The target is a TIGR03618 family F420-dependent PPOX class oxidoreductase from an unclassified Streptomyces: MSRRATPGLSAVARSFLTGPRTATLATLRPDDTPHVTPVRFAFDAATGLVRVTTQAGARKARNVAAGGPAARIALCQADGIRWVTLEGRATVTHDPAHLAEAVRRYTERYRTPPHDPPDLVVIEIAVDRALSLNL

The starting design is a minibinder of 91 residues: SEAEAQRVATELYKELAKAFRKYDKAEELKAAVTRIVNNLIRRTKSEEIREDLRQARSSLLRYIDRVAAFGGKFAEQAEQVFLIVVDILLG

Predicted structure:
């Protein structure tokens, strides 16, 4: 990854990422084909971490788990011509402290808690690359 | 199969969205969701998808209680219901 893969996001882009919009998450299946679905997420600008809650059996969670430390994933939030894509390496965890943080940030962003399946996990993306035009 | 999962997800979301708009009371909505999901389970051939539907039923019933406890309105939950269906049935 380029030394410029961790760009600073503008204040406007950071504000855009705090609104309660849905984004699109792209992960790679084991056969390197893309899996792309809408998600809700929370972005922590201080740590550069994106959090996506899901269930452990979900395709996106299994894709991240199977990809190991080299797997890259991307998330795009768009509203017309305003958009941000965030990319990075991700992990999946069921650690209670990580889950609690994800739920707290989700609830702050969307003003309602996420659904709570018995196999709740969080995908944590360490953002090292961003792309945006109109923010 | 992915094709069957897509058809089931489409029908499930359509019925859930109507139910979440229709019912204001948690117990009535939970009964409706249970009927909707149980009908789909009976009409679904794949055991994997039937198991996903059982998980969806359990998750949706808990979600309804959480929305009510949070003071939320069911009619405002269409996007989250959509995302729950995607998460469980389409990954």
């Amino acid at each position: 990854m380029s030394r410029r893969a961790t760009p600073g996001l503008s204040a406007v882009a950071r504000s855009f990422l705090t609104g309660p919009r849905t984004a699109t998450l792209a992960t790679l299946r084991p056969d390197d084909t893309p899996h792309v679905t809408p998600v809700r997420f929370a972005f922590d600008a201080a740590t550069g971490l994106v959090r996506v809650t899901t269930q452990a059996g979900a395709r996106k969670a299994r894709n991240v788990a199977a990809g190991g430390p080299a797997a890259r994933i991307a998330l795009c939030q768009a509203d017309g011509i305003r958009w941000v894509t965030l990319e990075g390496r991700a992990t999946v965890t069921h650690d209670p402290a990580h889950l609690a943080e994800a739920v707290r940030r989700y609830t702050e962003r969307y003003r309602t808690p996420p659904h709570d399946p018995p196999d709740l996990v969080v995908i944590e993306i360490a953002v090292d690359r961003a792309l945006s035009l109109n923010l | 199969s992915e094709a069957e999962a897509q058809r089931v997800a489409t029908e499930l979301y359509k019925e859930l969205a109507k139910a979440f708009r229709k019912y204001d009371k948690a117990e009535e909505l939970k009964a409706a969701v249970t009927r909707i999901v149980n009908n789909l389970i009976r009409r679904t051939k794949s055991e994997e998808i039937r198991e996903d539907l059982r998980q969806a039923r359990s998750s949706l019933l808990r979600y309804i209680d959480r929305v009510a406890a949070f003071g939320g309105k069911f009619a405002e939950q269409a996007e989250q219901v959509f995302l729950i269906v995607v998460d469980i049935l389409l990954g």

The site spans the target's strands around T37, P38 and T54, the positively charged R40 and K60, and a proline-rich loop running from R111 to D119. Binder helix 3 lies along that loop. Helix 4 crosses the strands, pairing its E79 with target R40 and its D87 with target K60. Every structure and every effect on binding described here is predicted and scored by computer, not measured.

## Candidate 1: F82->M, V86->T

On binder helix 4, F82 rests against target P38 and V86 against target T37. The double mutant is a better predicted binder and becomes the running best. M82 and T86 keep the same partners, so the contacts do not explain the gain, and neither mutation can be credited alone.

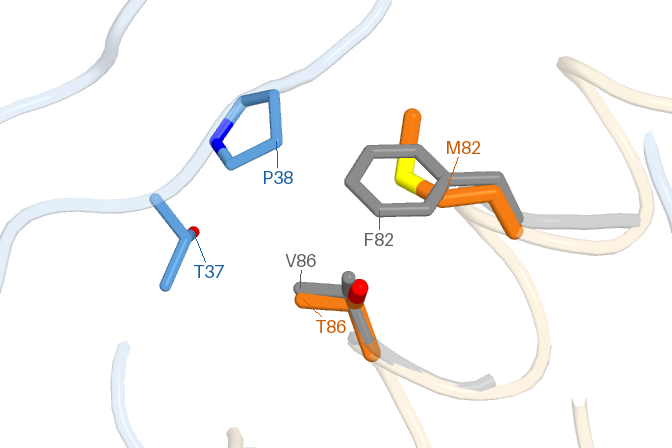
V86->T and F82->M beside target T37 and P38, with old side chains gray, new ones orange and target residues blue. Each close-up shows one of several predicted models, with close polar atoms joined by dashes; a bond that most other predictions lack is treated as absent in the text.

## Candidate 2: S59->D, F70->W, L83->K, I84->D

Binder S59 hydrogen-bonds to target H115, which I84 also touches. F70 meets target T107 and P113, and L83 covers target P38, V39 and R40. The candidate underperforms in silico and is set aside.

W70 keeps both partners, and the two aspartates still reach target H115, but K83 retains only P38. Binder R66 and E79 each lose a hydrogen bond. These losses may account for the decline, though the four effects cannot be separated.

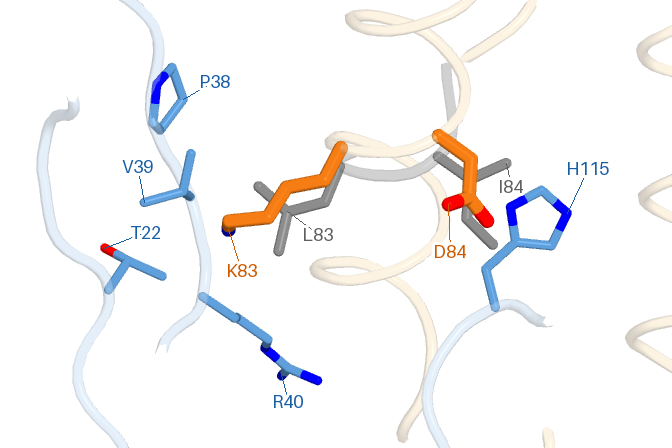
L83->K and I84->D with target T22, P38, V39, R40 and H115.

## Candidate 3: E51->A, T86->I

Binder E51, on helix 3, has no steady contact with the target, while T86 touches target T37. The result is about level by the score, and the running best stands. A51 also finds no partner. I86 reaches target P38 as well as T37, but the hydrogen bonds from binder E79 to target T22 and binder D87 to target H115 disappear, perhaps offsetting the added packing.

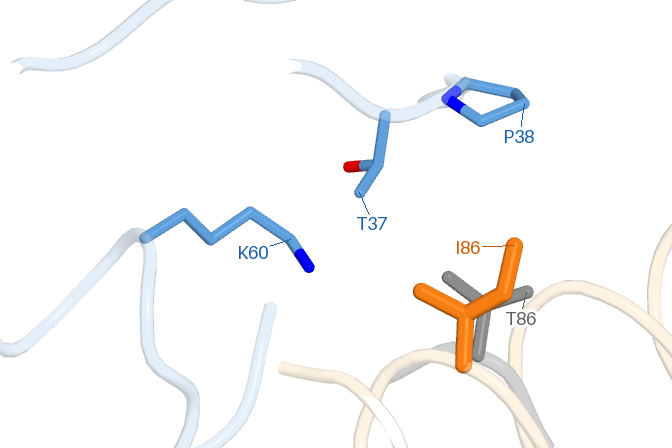
T86->I with target T37, P38 and K60.

## Candidate 4: T86->I

Here the binder threonine beside target T37 is mutated alone. Predicted binding is essentially unchanged, and the mutation is not kept. I86 again adds target P38, and the same two hydrogen bonds are lost. Position 86 appears to accept either branched side chain, and the comparison with candidate 3 suggests that E51->A matters little.

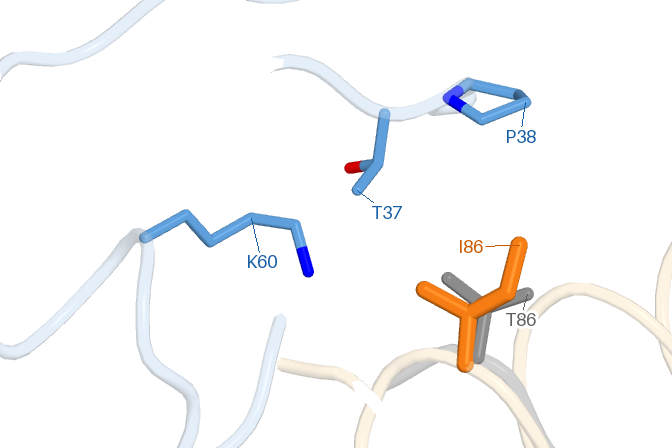
T86->I near target T37, P38 and K60.

## Candidate 5: R66->N, I84->S

Binder R66, on helix 3, lies against target P113, hydrogen-bonds to the P114 backbone and forms a salt bridge with D116. Binder I84 touches target H115. The candidate performs comparably in silico and is not adopted.

N66 only grazes the loop, but S84 still touches target H115, and binder S59 gains packing against H115 and P117. That gain may compensate for the missing arginine, whose many contacts prove dispensable in this setting.

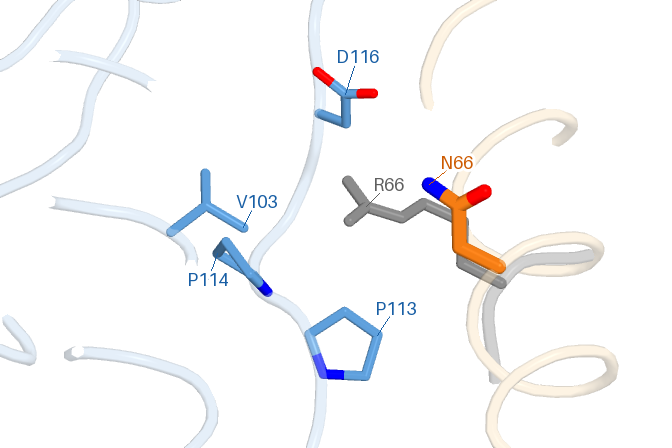
R66->N with target V103, P113, P114 and D116.

## Candidate 6: L83->F, I88->L

On helix 4, L83 covers target P38, V39 and R40, and I88 brushes target Q55. The pair is neither superior nor inferior by the score, leaving the running best in place. F83 extends to target T22 and L88 settles against Q55, while binder E79 loses its hydrogen bond to T22. More nonpolar contact here brings no evident advantage.

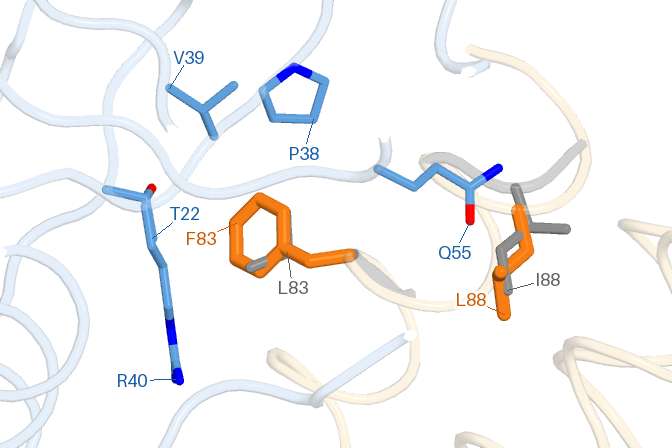
L83->F and I88->L with target T22, P38, V39, R40 and Q55.

## Candidate 7: D24->F, I84->Y, T86->F, G91->D

Binder D24 sits in a loop without steady target contact; I84 touches target H115, and T86 touches target T37. The terminal G91 makes backbone hydrogen bonds with target R59 and K60. This combination is a poorer predicted binder and is dropped.

F24 finds no partner, and Y84 and F86 add none. D91 gains a hydrogen bond to target H35 and a salt bridge with K60, but binder M82 and D87 lose their packing against target P38 and T54. Two added rings may disturb the seating of helix 4, although no mutation is isolated.

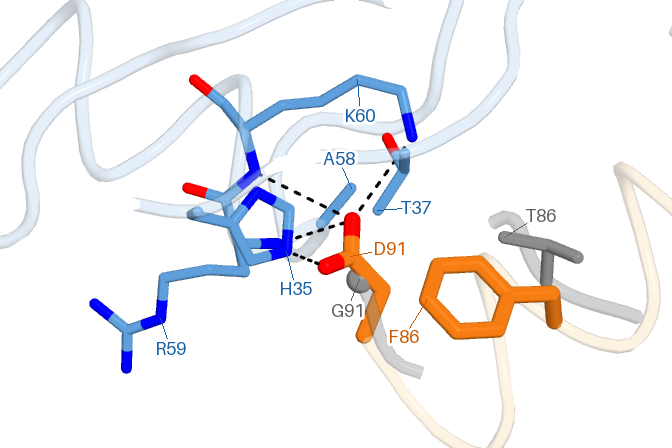
G91->D and T86->F with target H35, T37, A58, R59 and K60.

## Candidate 8: Q55->T, S59->Y, A78->L, T86->I

On helix 3, binder Q55 skims the target's own Q55, and S59 hydrogen-bonds to target H115. On helix 4, A78 has no steady partner and T86 touches target T37. The candidate outperforms the running best in silico, and all four mutations are carried forward.

Y59 lies against target Q55, P117 and P118 and hydrogen-bonds to D119. I86 adds target P38, while T55 and L78 make no lasting contact. Tyrosine is the likeliest contributor, since its ring suits proline surfaces and its hydroxyl can reach a carboxylate beyond them.

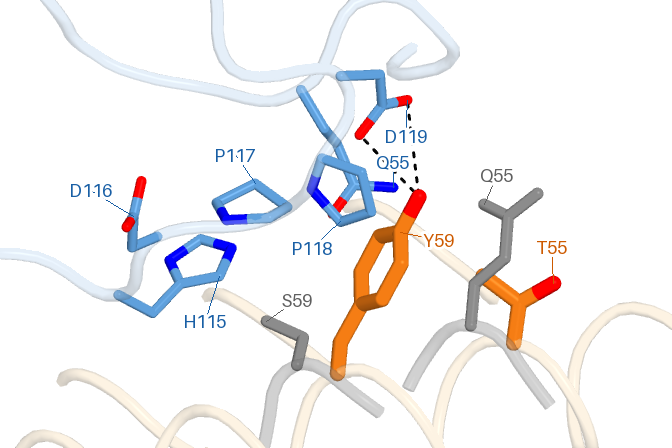
S59->Y and Q55->T with target Q55 and the loop from H115 to D119.

## Candidate 9: Y59->S, D87->E

Binder Y59 spans target Q55 and P117 to D119. Binder D87 hydrogen-bonds to target T54, touches Q55 and A58, and pairs with K60. The candidate is far inferior by the score and is discarded.

S59 scarcely reaches the loop. E87 hydrogen-bonds to target T54, H115 and the Q55 backbone but lacks the K60 salt bridge. The lost ring, the lost charge pair or both could be responsible.

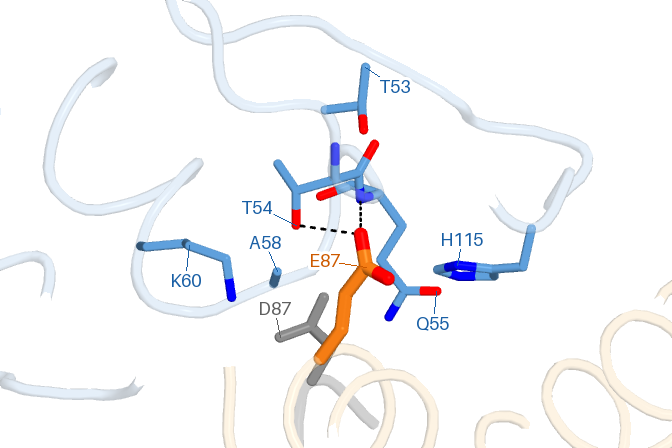
D87->E with target T53, T54, Q55, A58, K60 and H115.

## Candidate 10: I84->S

Binder I84, which rests on target H115, is now mutated alone. The result is a much poorer predicted binder, so isoleucine stays. S84 has no steady target contact, and binder Y59 picks up H115 while giving up target Q55, P118 and D119.

The same mutation is tolerated in candidate 5, alongside R66->N and with serine at 59. Its cost thus seems to depend on the neighbors: I84 may help keep the tyrosine and the target loop aligned.

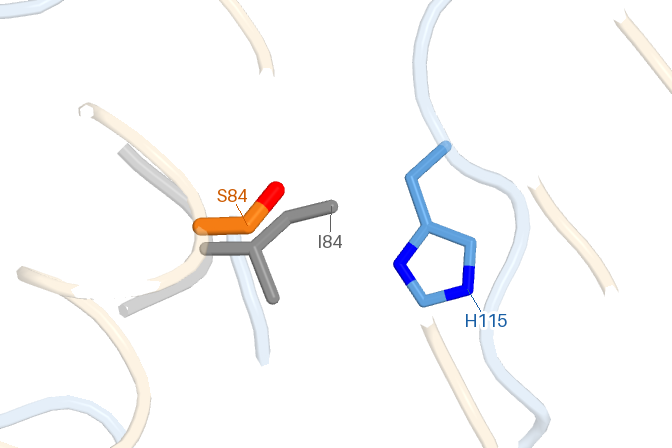
I84->S beside target H115.

## Candidate 11: Y59->S, M82->N

Binder Y59 engages target Q55 and P117 to D119, whereas M82 now only grazes target P38. The candidate underperforms by a wide margin in silico, and neither mutation is retained. S59 makes marginal contact with the loop, and N82 has no steady partner. The parallel with candidate 9 points to the missing tyrosine, though each case includes a second mutation.

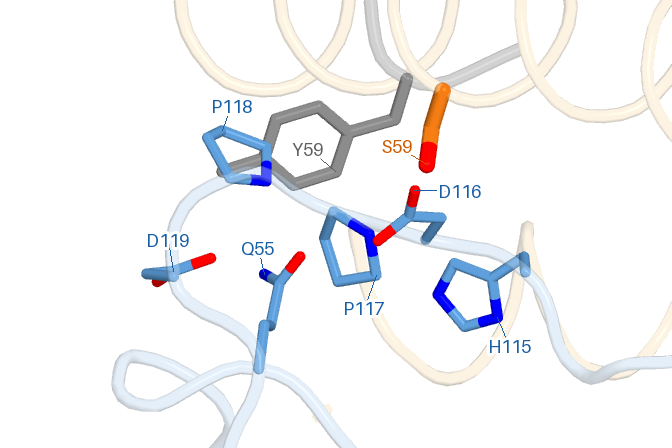
Y59->S with target Q55 and the loop from H115 to D119.

## Candidate 12: K14->N, L83->D

Binder K14, on helix 1, has no steady target contact, while L83 covers target P38, V39 and R40. The candidate is superior by the score and becomes the running best.

N14 remains without a partner. D83 trades the leucine's packing for a salt bridge with target K60, joining binder D87 at that lysine. Elsewhere, binder Q77 and the E76 backbone gain hydrogen bonds to target R40, and binder Y63 meets target P114. Charge complementarity plausibly explains the gain and fits the poorer showing of K83 in candidate 2, but D83 is not tested alone.

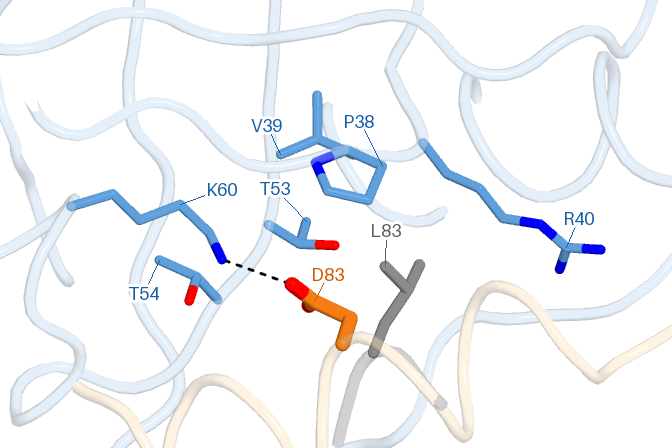
L83->D with target P38, V39, R40, T53, T54 and K60.

## Candidate 13: Q77->D, D87->E

On helix 4, Q77 hydrogen-bonds to target R40 and touches T112, while D87 engages target T54, A58 and K60. The double mutant is a far poorer predicted binder and is set aside. It cannot be placed reliably on the target, so no new contacts can be read. D87->E also features in the large decline of candidate 9, which casts suspicion on the longer acid without isolating it.

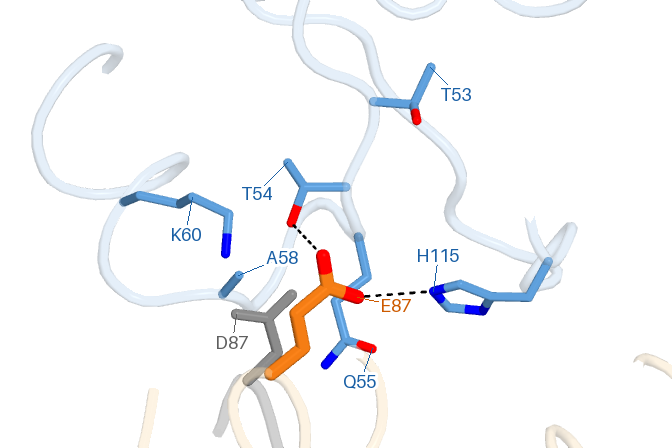
D87->E shown with target T53, T54, Q55, A58, K60 and H115.

## Candidate 14: Y59->S, D83->L

Both positions return to their starting residues, replacing the tyrosine against target Q55 and P117 to D119 and the aspartate paired with target K60. The candidate is inferior by the score, so Y59 and D83 remain.

L83 recovers target P38, V39 and R40, but S59 hardly meets the loop, and binder E76 and Q77 lose their hydrogen bonds to R40. The restored packing apparently does not make up for what is surrendered.

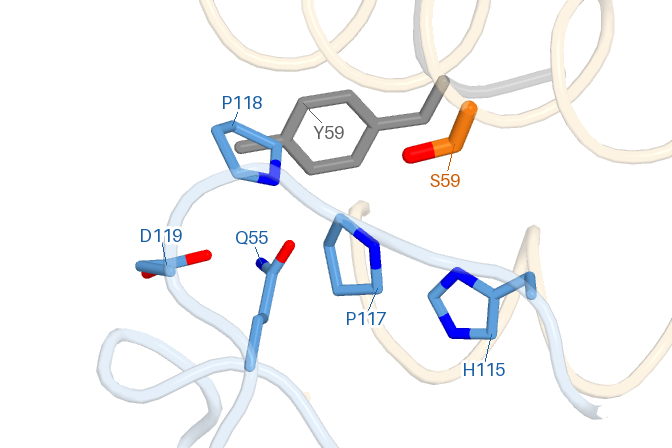
Y59->S with target Q55, H115, P117, P118 and D119.

## Candidate 15: E79->D

On helix 4, E79 lies against target T22 and R40 and forms a salt bridge with the arginine. The mutant outperforms the running best in silico and replaces it. D79 makes the same contacts, so these do not explain the gain. With one methylene fewer, it may hold the charge pair with less side-chain freedom.

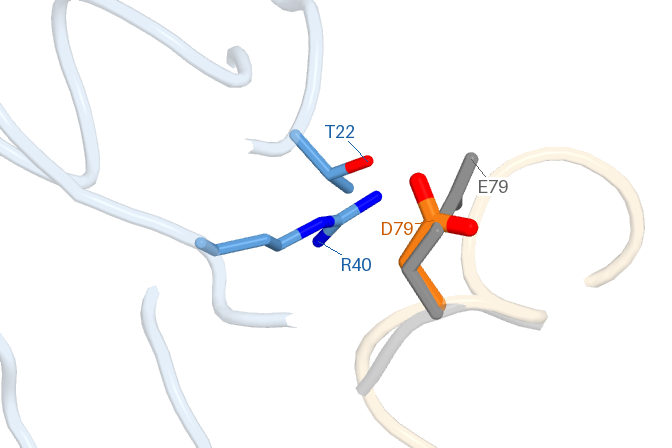
E79->D beside target T22 and R40.

## Candidate 16: F70->N

Binder F70, on helix 3, nestles among target T107, R111, T112 and P113. Its replacement gives a much poorer predicted binder and is not kept. N70 touches only P113, and binder Q77 loses contact with target T112. A small polar amide probably cannot cover the surface that the phenyl ring occupies.

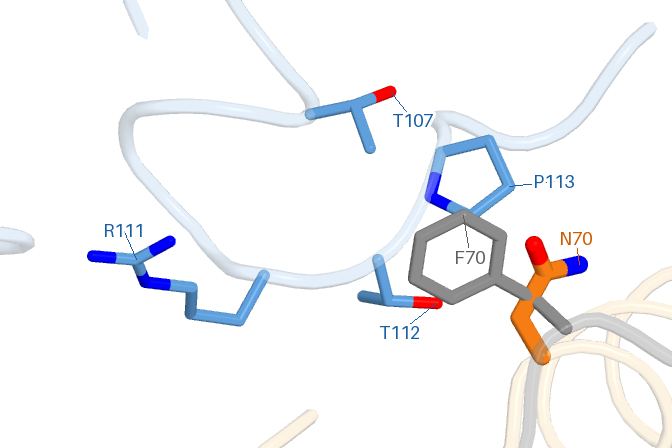
F70->N with target T107, R111, T112 and P113.

## What the target asks of a binder

The overall best design is candidate 15: SEAEAQRVATELYNELAKAFRKYDKAEELKAAVTRIVNNLIRRTKSEEIREDLRTARSYLLRYIDRVAAFGGKFAEQLDQVMDIVIDILLG

It carries K14->N, Q55->T, S59->Y, A78->L, E79->D, F82->M, L83->D and V86->I. It is far superior to the start by the score, and its interface is predicted with confidence.

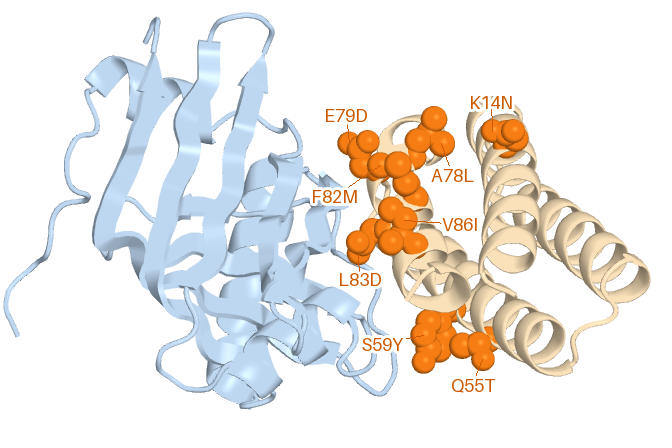
The final complex, with the target pale blue, the binder pale orange and side chains that differ from the start as orange spheres.

The predictions favor two aromatic residues on binder helix 3, one at each end of the target's proline-rich loop: F70 against T107 and R111 to P113, and Y59 against P117 and P118. With that tyrosine present, they also favor nonpolar I84 against target H115. Single mutations support F70 and I84, while the case for Y59 rests on several combined changes.

On helix 4 they favor short acids facing the target's positive charges, with D79 at R40 and both D83 and D87 at K60. Only at 79 is this preference isolated. Binder positions 66 and 86 appear more forgiving in the settings tried. The changes to avoid are small polar residues at 59, 70 or 84 in the final design and, less certainly, glutamate at 87, lysine at 83 and bulky rings at 84 and 86 together.